# A nanobody against a Geobacteraceae cytochrome c

The target was a cytochrome c from Geobacteraceae, a member of a family of heme-bearing electron carriers. Its binding site spanned helices and loops, with hydrophobic side chains lying among aspartates and basic residues.

Target sequence: MQRSILTLITLFVLTTAAQAADGPTTERGKELFGSASLGTNGRSCAVCHPDGKDLQDVGDNDDKTLAKITNQCIVKALKGKALTDGSPDMSSLIMYMKSVGGNKSK

Starting nanobody (VHH) sequence: EVQLVESGGGLVQPGRSLTLSCAASGFTFEVSTLGWYRQAPGKQRELVAAIFFDDTKYADSVKGRFTISRDNAKNSIYLQMNSLRPEDTALYYCARRFGLDAPRASVWGQGTQVTVSS

A model of the two together, with the target as the first chain:
Amino acid sequence: MQRSILTLITLFVLTTAAQAADGPTTERGKELFGSASLGTNGRSCAVCHPDGKDLQDVGDNDDKTLAKITNQCIVKALKGKALTDGSPDMSSLIMYMKSVGGNKSK
Amino acid sequence: EVQLVESGGGLVQPGRSLTLSCAASGFTFEVSTLGWYRQAPGKQRELVAAIFFDDTKYADSVKGRFTISRDNAKNSIYLQMNSLRPEDTALYYCARRFGLDAPRASVWGQGTQVTVSS
């Protein structure tokens, strides 16, 4: 019984992604990237960027510029609401895009 | 295959107008960011205008004279150039960009020459 409370620490879940000091995750970014829930028209980011196509230049942009571009896509292409700069969801999207566009050498 | 094909260039007198066209294929045009660049002899290629849906961006040197527009039904963008000056003489390229604020384009057309001379 008492150990159930300890396991509540499932928080260890988190993981301890301690190296990810900003809290957001690439997995959450991938989920958002493929999700139609950011918008209202049934589209997702993955429709225009299947398998990360056209994201190979993402690493040439600082995070502020990426957030601005991402929000333009959300508002205009997905008919959604802009995410707040620095929000966990925006940060997760940026982390995901960097992972598919910036870390492939071949 | 992604293709961008420019047309509409030519020789015009200062003060006149010209419209460039760019037909695009091989990608989802409606949701792409596209733009016009130009390269004058001896100079680096510079952004002239870009468009994403109905949001536009212009170089300071062309604001008020040039207008970028888009027709999704024809998979085309256009550049209306009014009040042309000799300094607008350049090879004009259609290009696809990562976004309006992205630092560079990813795909280029072959270009169409615009020459403004008396």

All structures and binding outcomes were computed, not measured. Numbering ran sequentially along each chain, without an antibody scheme, and residues below belong to the binder unless assigned to the target. Each variant was built on and compared with the best design so far, the reference, and its mutations were carried forward only if it replaced that reference.

## CDR3 and CDR2 against the target helices

When Phe98 to Leu, Asp101 to Glu and Ser106 to Arg were combined, predicted binding stayed about where it was. In CDR3, Phe98 had filled a hydrophobic patch of target Leu55, Val58, Leu66 and Ile69, whereas the smaller leucine reached only Val58 and Ile69 of that patch. Glu101 lost the aspartate's salt bridge to target Lys68 and hydrogen bond to target Gln72. Arg106 lay more closely against target Asp57, perhaps compensating.

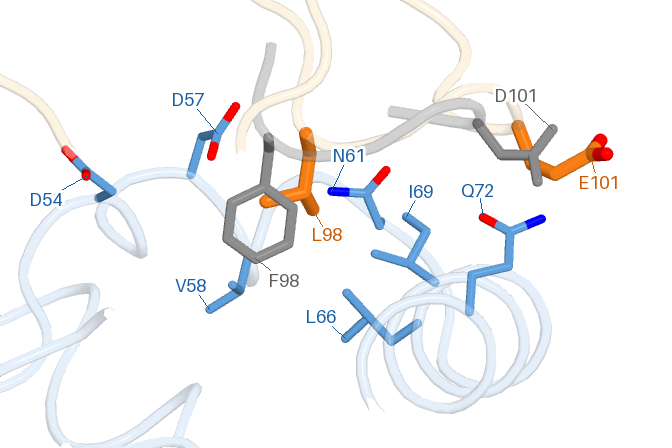
Phe98 to Leu and Asp101 to Glu, with old side chains gray, new ones orange, and target residues including Val58, Ile69 and Gln72 blue. The close-ups each come from a single predicted structure, whose polar contacts are dashed; the text counts only contacts that most of the models share.

Phe53 to Asn with Gly99 to Arg made for a worse predicted binder. The CDR2 ring had rested on target Lys76 and Ala77, while Gly99 had grazed target Ile69. The variant could not be placed reliably, so lost nonpolar contact and crowding by arginine were only possible explanations.

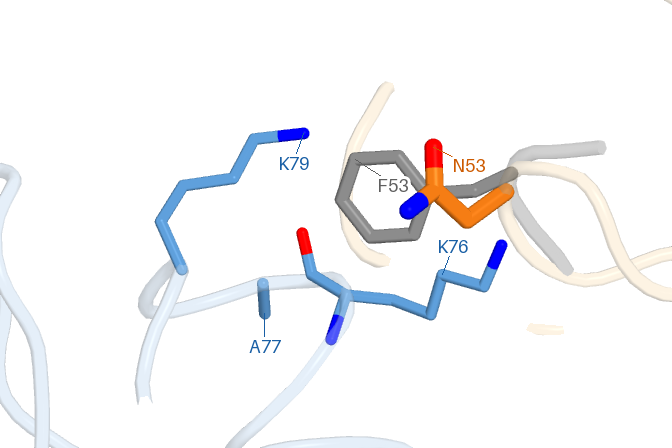
Phe53 to Asn, overlaid on the earlier design's pose, near target Lys76, Ala77 and Lys79.

Phe52 to Leu and Arg104 to Tyr weakened modelled binding. Phe52 had lain against target Gln72, Cys73 and Lys76, and Arg104 had formed a salt bridge with target Asp60. No dependable complex emerged, but leucine offered less surface than the ring, and tyrosine had no charge to pair with the aspartate.

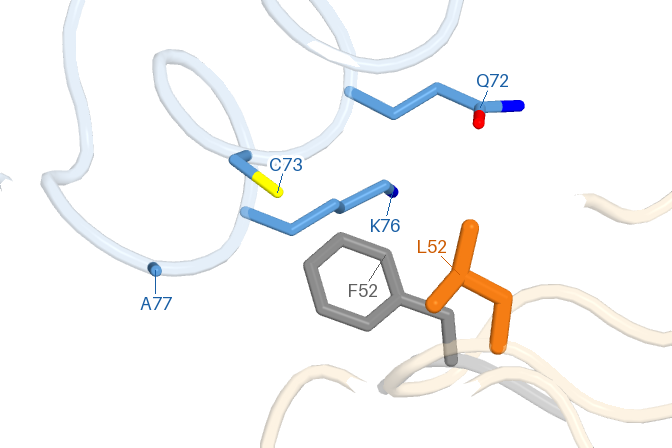
Phe52 to Leu beside target Gln72, Cys73, Lys76 and Ala77.

## CDR1 and its neighboring loops

With Ser32 to Phe, Phe98 to Leu and Asp101 to Glu, predicted affinity rose above the reference. Ser32 had made no lasting contact, whereas the new ring lay against target His49 and Asp54, and Arg96 also settled against that aspartate. Leu98 touched target Val58 and Ile69, and Glu101 leaned on target Lys68. Both CDR3 mutations had appeared earlier without a gain, which pointed to Phe32 without isolating it. This variant became the reference.

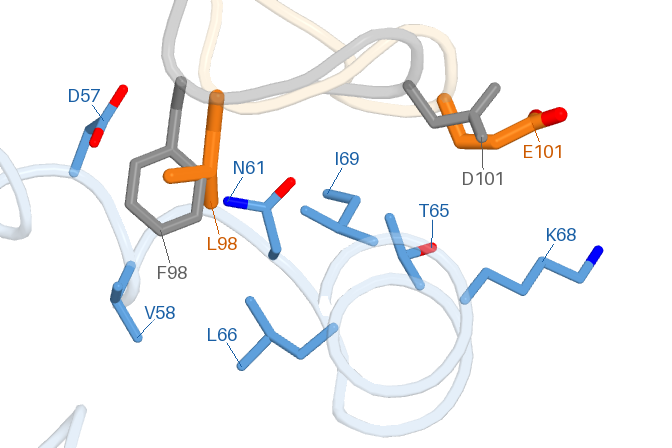
Phe98 to Leu and Asp101 to Glu near target Val58, Leu66, Lys68 and Ile69.

As for Thr28 to Ala with Asp54 to Glu, computed binding remained about the same. Alanine touched target Cys48 as threonine had, and the longer acid in CDR2 preserved the salt bridge to target Lys76.

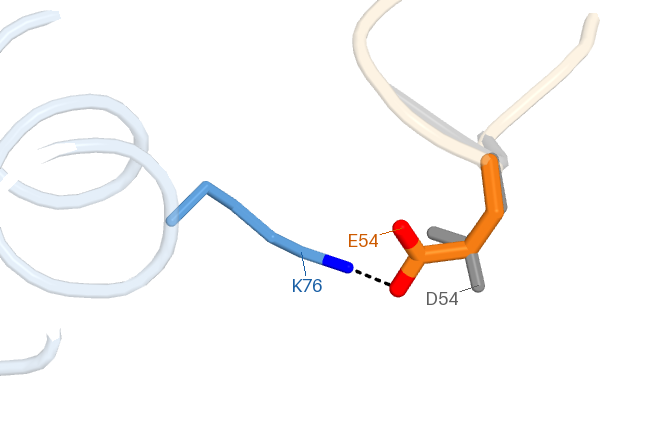
Binder Asp54 to Glu opposite target Lys76.

Val31 to Trp, Gly99 to Arg and Ala102 to Arg produced a far worse binder in the prediction. Val31 had fitted against target Cys48 and Ala77, Gly99 had skimmed target Ile69, and Ala102 had brushed target Asn61, Thr65 and Ile69. The much larger side chains may have lacked room, although there was no trustworthy pose to show it.

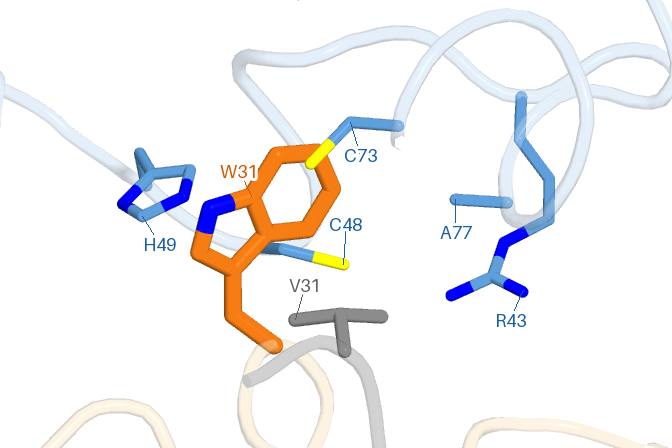
Val31 to Trp among target Arg43, Cys48, His49, Cys73 and Ala77.

## Around the target's acidic stretch

Ala102 to Ser and Ser106 to Arg had little effect on predicted binding. The new hydroxyl at 102 formed a hydrogen bond to target Asn61. Arg106 traded serine's hydrogen bond to target Asp57 for a salt bridge to target Asp60, which Pro103 now also touched. The cost of stripping water from these polar groups may have cancelled their benefit.

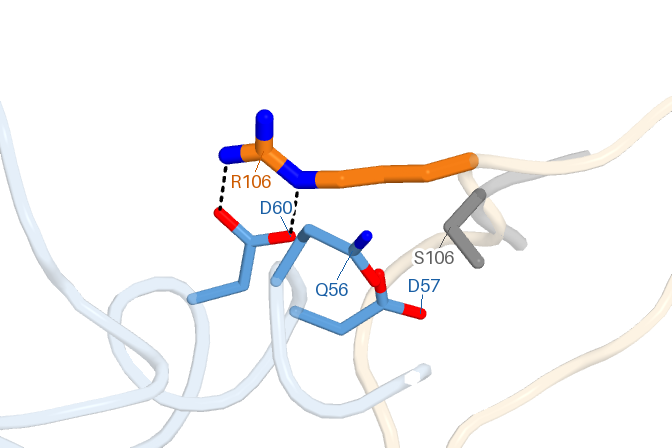
Ser106 to Arg beside target Gln56, Asp57 and Asp60.

The expected affinity of the Arg96 to Tyr and Pro103 to Tyr variant stayed roughly level with the reference. Tyr96 gave up the salt bridge to target Asp54 but still lay against it and hydrogen bonded to its backbone. Where proline had made only glancing contact, the backbone of Tyr103 hydrogen bonded to target Asn61. The exchange appeared about even.

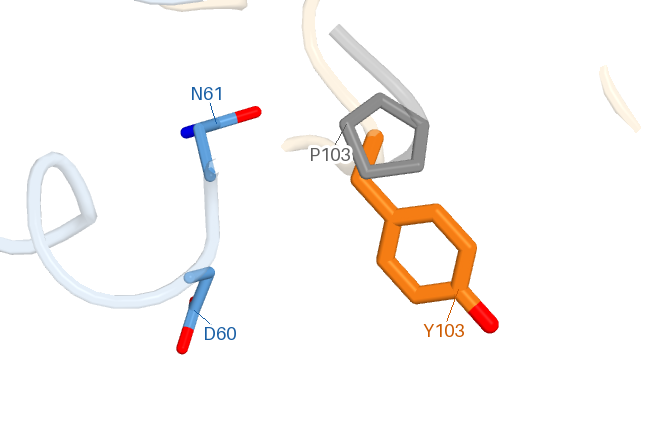
Pro103 to Tyr near target Asp60 and Asn61.

When it came to Phe32 to Ile with Leu98 to Phe, predicted binding got worse. Branched isoleucine may have covered target His49 and Asp54 less well than a flat ring, or the larger residue at 98 may have fitted less well at target Val58 and Ile69. The complex was too uncertain to distinguish these possibilities.

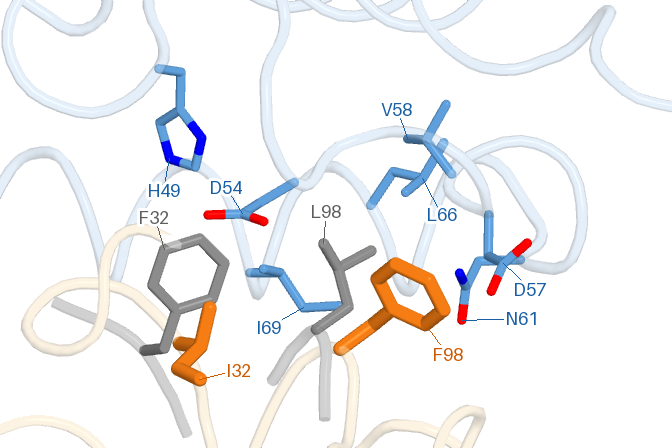
Leu98 to Phe and Phe32 to Ile with target His49, Asp54, Val58 and Ile69.

Thr28 to Ala, Asp55 to Ser, Ala102 to Ser and Ser106 to Arg made for a better predicted binder, which became the reference. Ala28 stayed on target Cys48, and Ser102 hydrogen bonded to target Asn61. Arg106 paired with target Asp60 despite the nearby positive charge of target Lys104, and Pro103 settled on the same aspartate. Meanwhile, Ser55 gave up a salt bridge to target Lys76, Val31 left target Ala77, and Phe52 left target Cys73 and Lys76. The CDR3 pair alone had been neutral, so the gain seemed to need the wider combination, for reasons the contacts did not reveal.

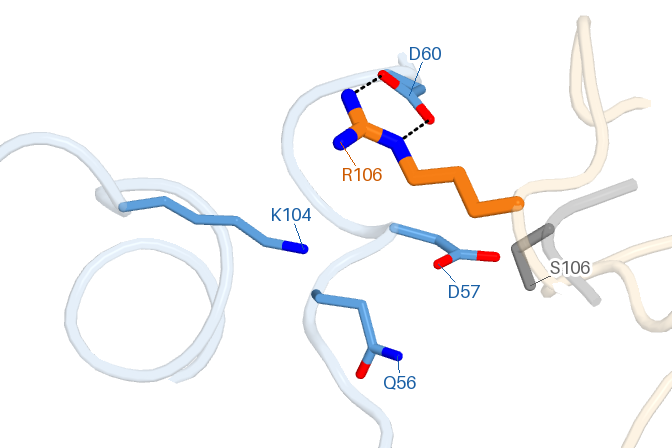
Ser106 to Arg with target Gln56, Asp57, Asp60 and Lys104.

The reversions Ala28 to Thr, Leu98 to Phe and Arg106 to Ser greatly weakened computed binding. Ser106 exchanged the salt bridge to target Asp60 for a hydrogen bond to target Asp57. Yet Thr28 added hydrogen bonds to target Cys48 and Asp54, Phe98 regained target Leu55 and Leu66, and Arg96 paired with target Asp57. The contacts did not explain so large a drop.

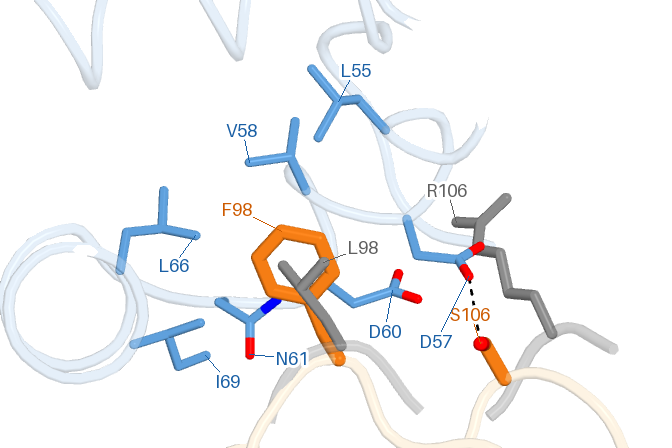
Leu98 to Phe and Arg106 to Ser near target Leu55, Asp57, Asp60 and Leu66.

With Phe32 to Ser, Ser102 to Ala and Pro103 to Lys, predicted affinity sank far below the reference. Ser32 no longer held target His49 and Asp54. Ala102 lacked the hydroxyl that had bonded to target Asn61, although the backbone of Lys103 bonded there instead. Phe52 regained target Cys73 and Lys76, but Ala28 left target Cys48, Leu98 left target Asp57, and Arg106 lost its salt bridge, suggesting that the whole binder had shifted.

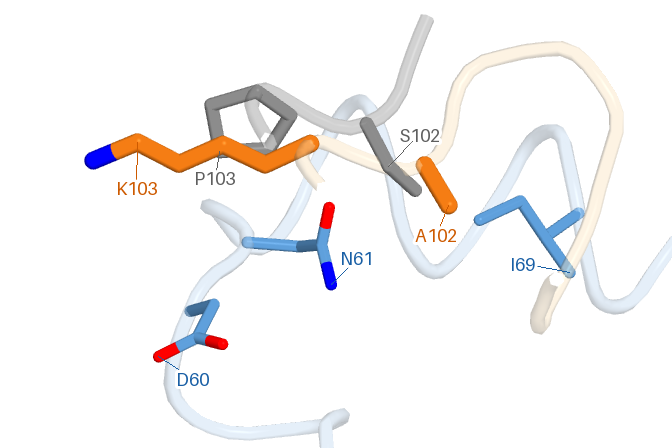
Pro103 to Lys and Ser102 to Ala near target Asp60, Asn61 and Ile69.

## The nonpolar contacts of CDR2 and CDR3

In the case of Phe53 to Ile with Gly99 to Glu, modelled binding became much worse. No reliable pose was found. Isoleucine remained hydrophobic but may not have matched the ring's fit on target Lys76 and Ala77, while glutamate would have put bulk and charge beside nonpolar target Ile69.

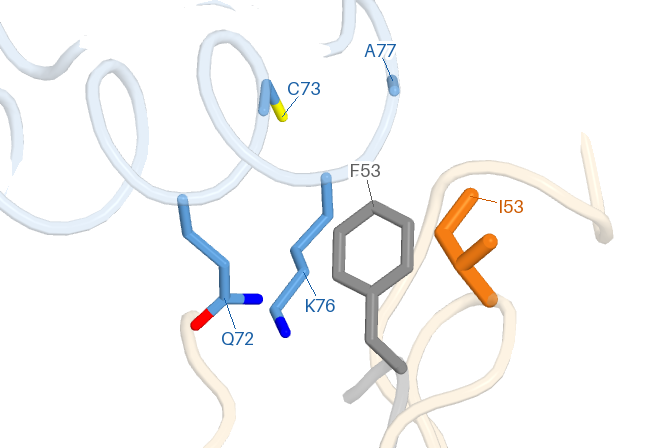
Phe53 to Ile beside target Gln72, Cys73, Lys76 and Ala77.

Gly26 to Asn, Phe53 to Asn and Leu98 to Phe gave a far worse predicted binder. The backbone of Gly26 had hydrogen bonded to target Lys53, possibly helped by glycine's flexibility. The other mutations removed the ring from target Lys76 and Ala77 and enlarged the residue facing target Val58 and Ile69. With the variant's placement unresolved, any of these could have contributed.

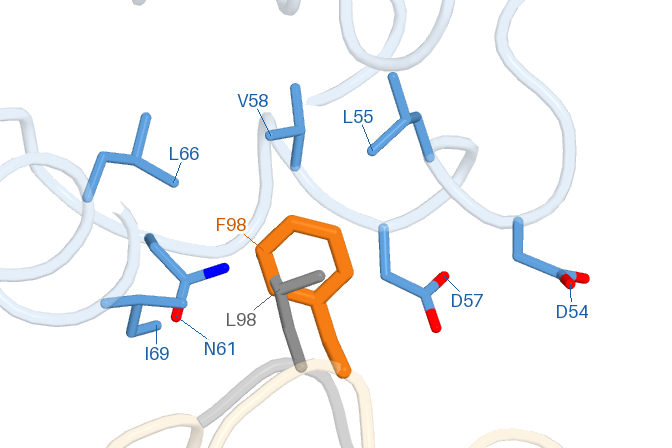
Leu98 to Phe among target Leu55, Val58, Leu66 and Ile69.

Arg97 to Tyr and Leu98 to Glu sharply weakened predicted binding. Arg97 had only brushed target Asp57, whereas Leu98 had nestled against target Asp57, Val58 and Ile69. A carboxylate would plausibly have been unwelcome between an acid and hydrophobic side chains, though no convincing complex was available to confirm this.

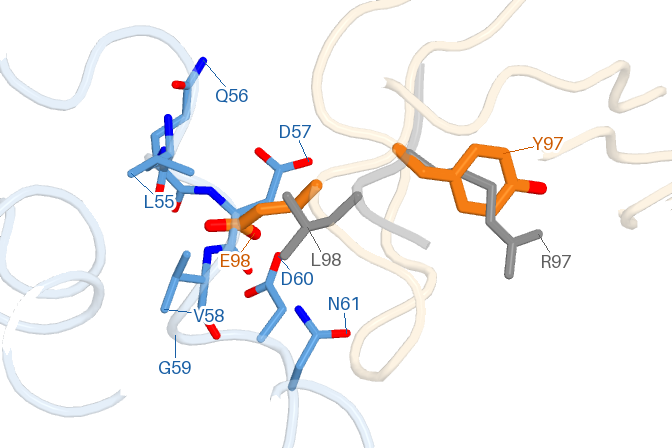
Leu98 to Glu and Arg97 to Tyr, overlaid on the earlier design's pose, near target Asp57, Val58 and Asp60.

## The salt bridges of CDR3 and CDR2

The expected affinity of the Arg97 to Leu and Arg104 to Asn variant fell below the reference. Leu97 made no lasting contact, and the short, neutral Asn104 hardly reached target Asp60, arginine's former partner. Pro103 also left that aspartate, Ala28 left target Cys48, and Glu101 lost a salt bridge to target Lys68, although Phe52 regained target Cys73 and Lys76. Together with the earlier tyrosine variant, this suggested that positive charge at 104 mattered.

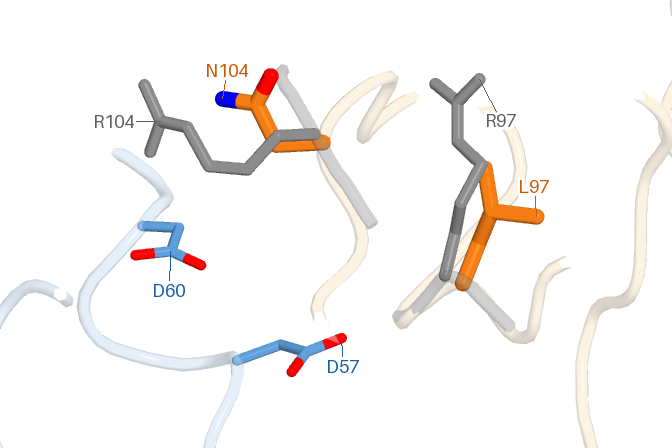
Arg104 to Asn and Arg97 to Leu beside target Asp57 and Asp60.

As for Thr33 to Ala with Asp54 to Glu, predicted binding got better, and both mutations were kept. Neither residue at 33 touched the target consistently, and Glu54 maintained the salt bridge to target Lys76. Nearby, Phe52 gained contact with target Ile69 and Phe53 with target Gln72. CDR2 may have settled more snugly, but Glu54 had earlier appeared in a neutral variant, and neither mutation was tested alone.

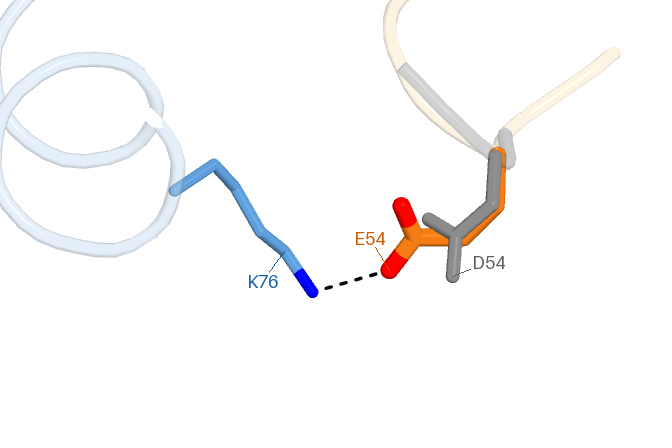
Binder Asp54 to Glu beside target Lys76.

## The interface as a whole

The variant carrying Ala33 and Glu54 was the best overall. It was predicted to bind far better than the start, with moderate confidence in its modelled interface. It also retained Ala28, Phe32, Ser55, Leu98, Glu101, Ser102 and Arg106 from earlier references.

Final sequence: EVQLVESGGGLVQPGRSLTLSCAASGFAFEVFALGWYRQAPGKQRELVAAIFFESTKYADSVKGRFTISRDNAKNSIYLQMNSLRPEDTALYYCARRLGLESPRARVWGQGTQVTVSS

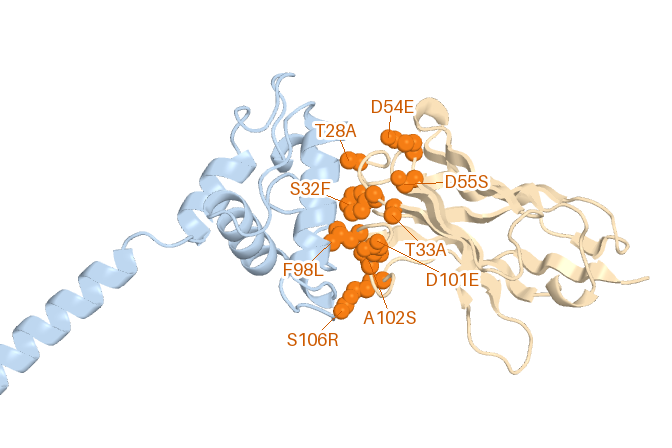
The final complex, with the target pale blue, the binder pale orange, and side chains that differ from the start as orange spheres.

Because mutations always came in groups, preferences at single positions remained inferences. The predictions favored aromatic rings at 32, against target His49 and Asp54, and at 52 and 53, along the target helix from Ile69 to Lys76. They also favored leucine at 98 on target Val58 and Ile69, and modest side chains at 28 and 31 beside target Cys48.

Around these contacts, the favored design matched the target's charges. Arginines at 104 and 106 faced target Asp60, while acids at 30, 54 and 101 faced target Arg43, Lys76 and Lys68, respectively. A small serine at 102 bonded to target Asn61, and either arginine or tyrosine at 96 served against target Asp54.

The predictions disfavored variants that removed those rings or Arg104, replaced Gly99 with a charged residue, or added bulk at 31 and 102. Variants with glutamate at 98, or with phenylalanine restored there, also fared poorly, even when the ring touched more of the target.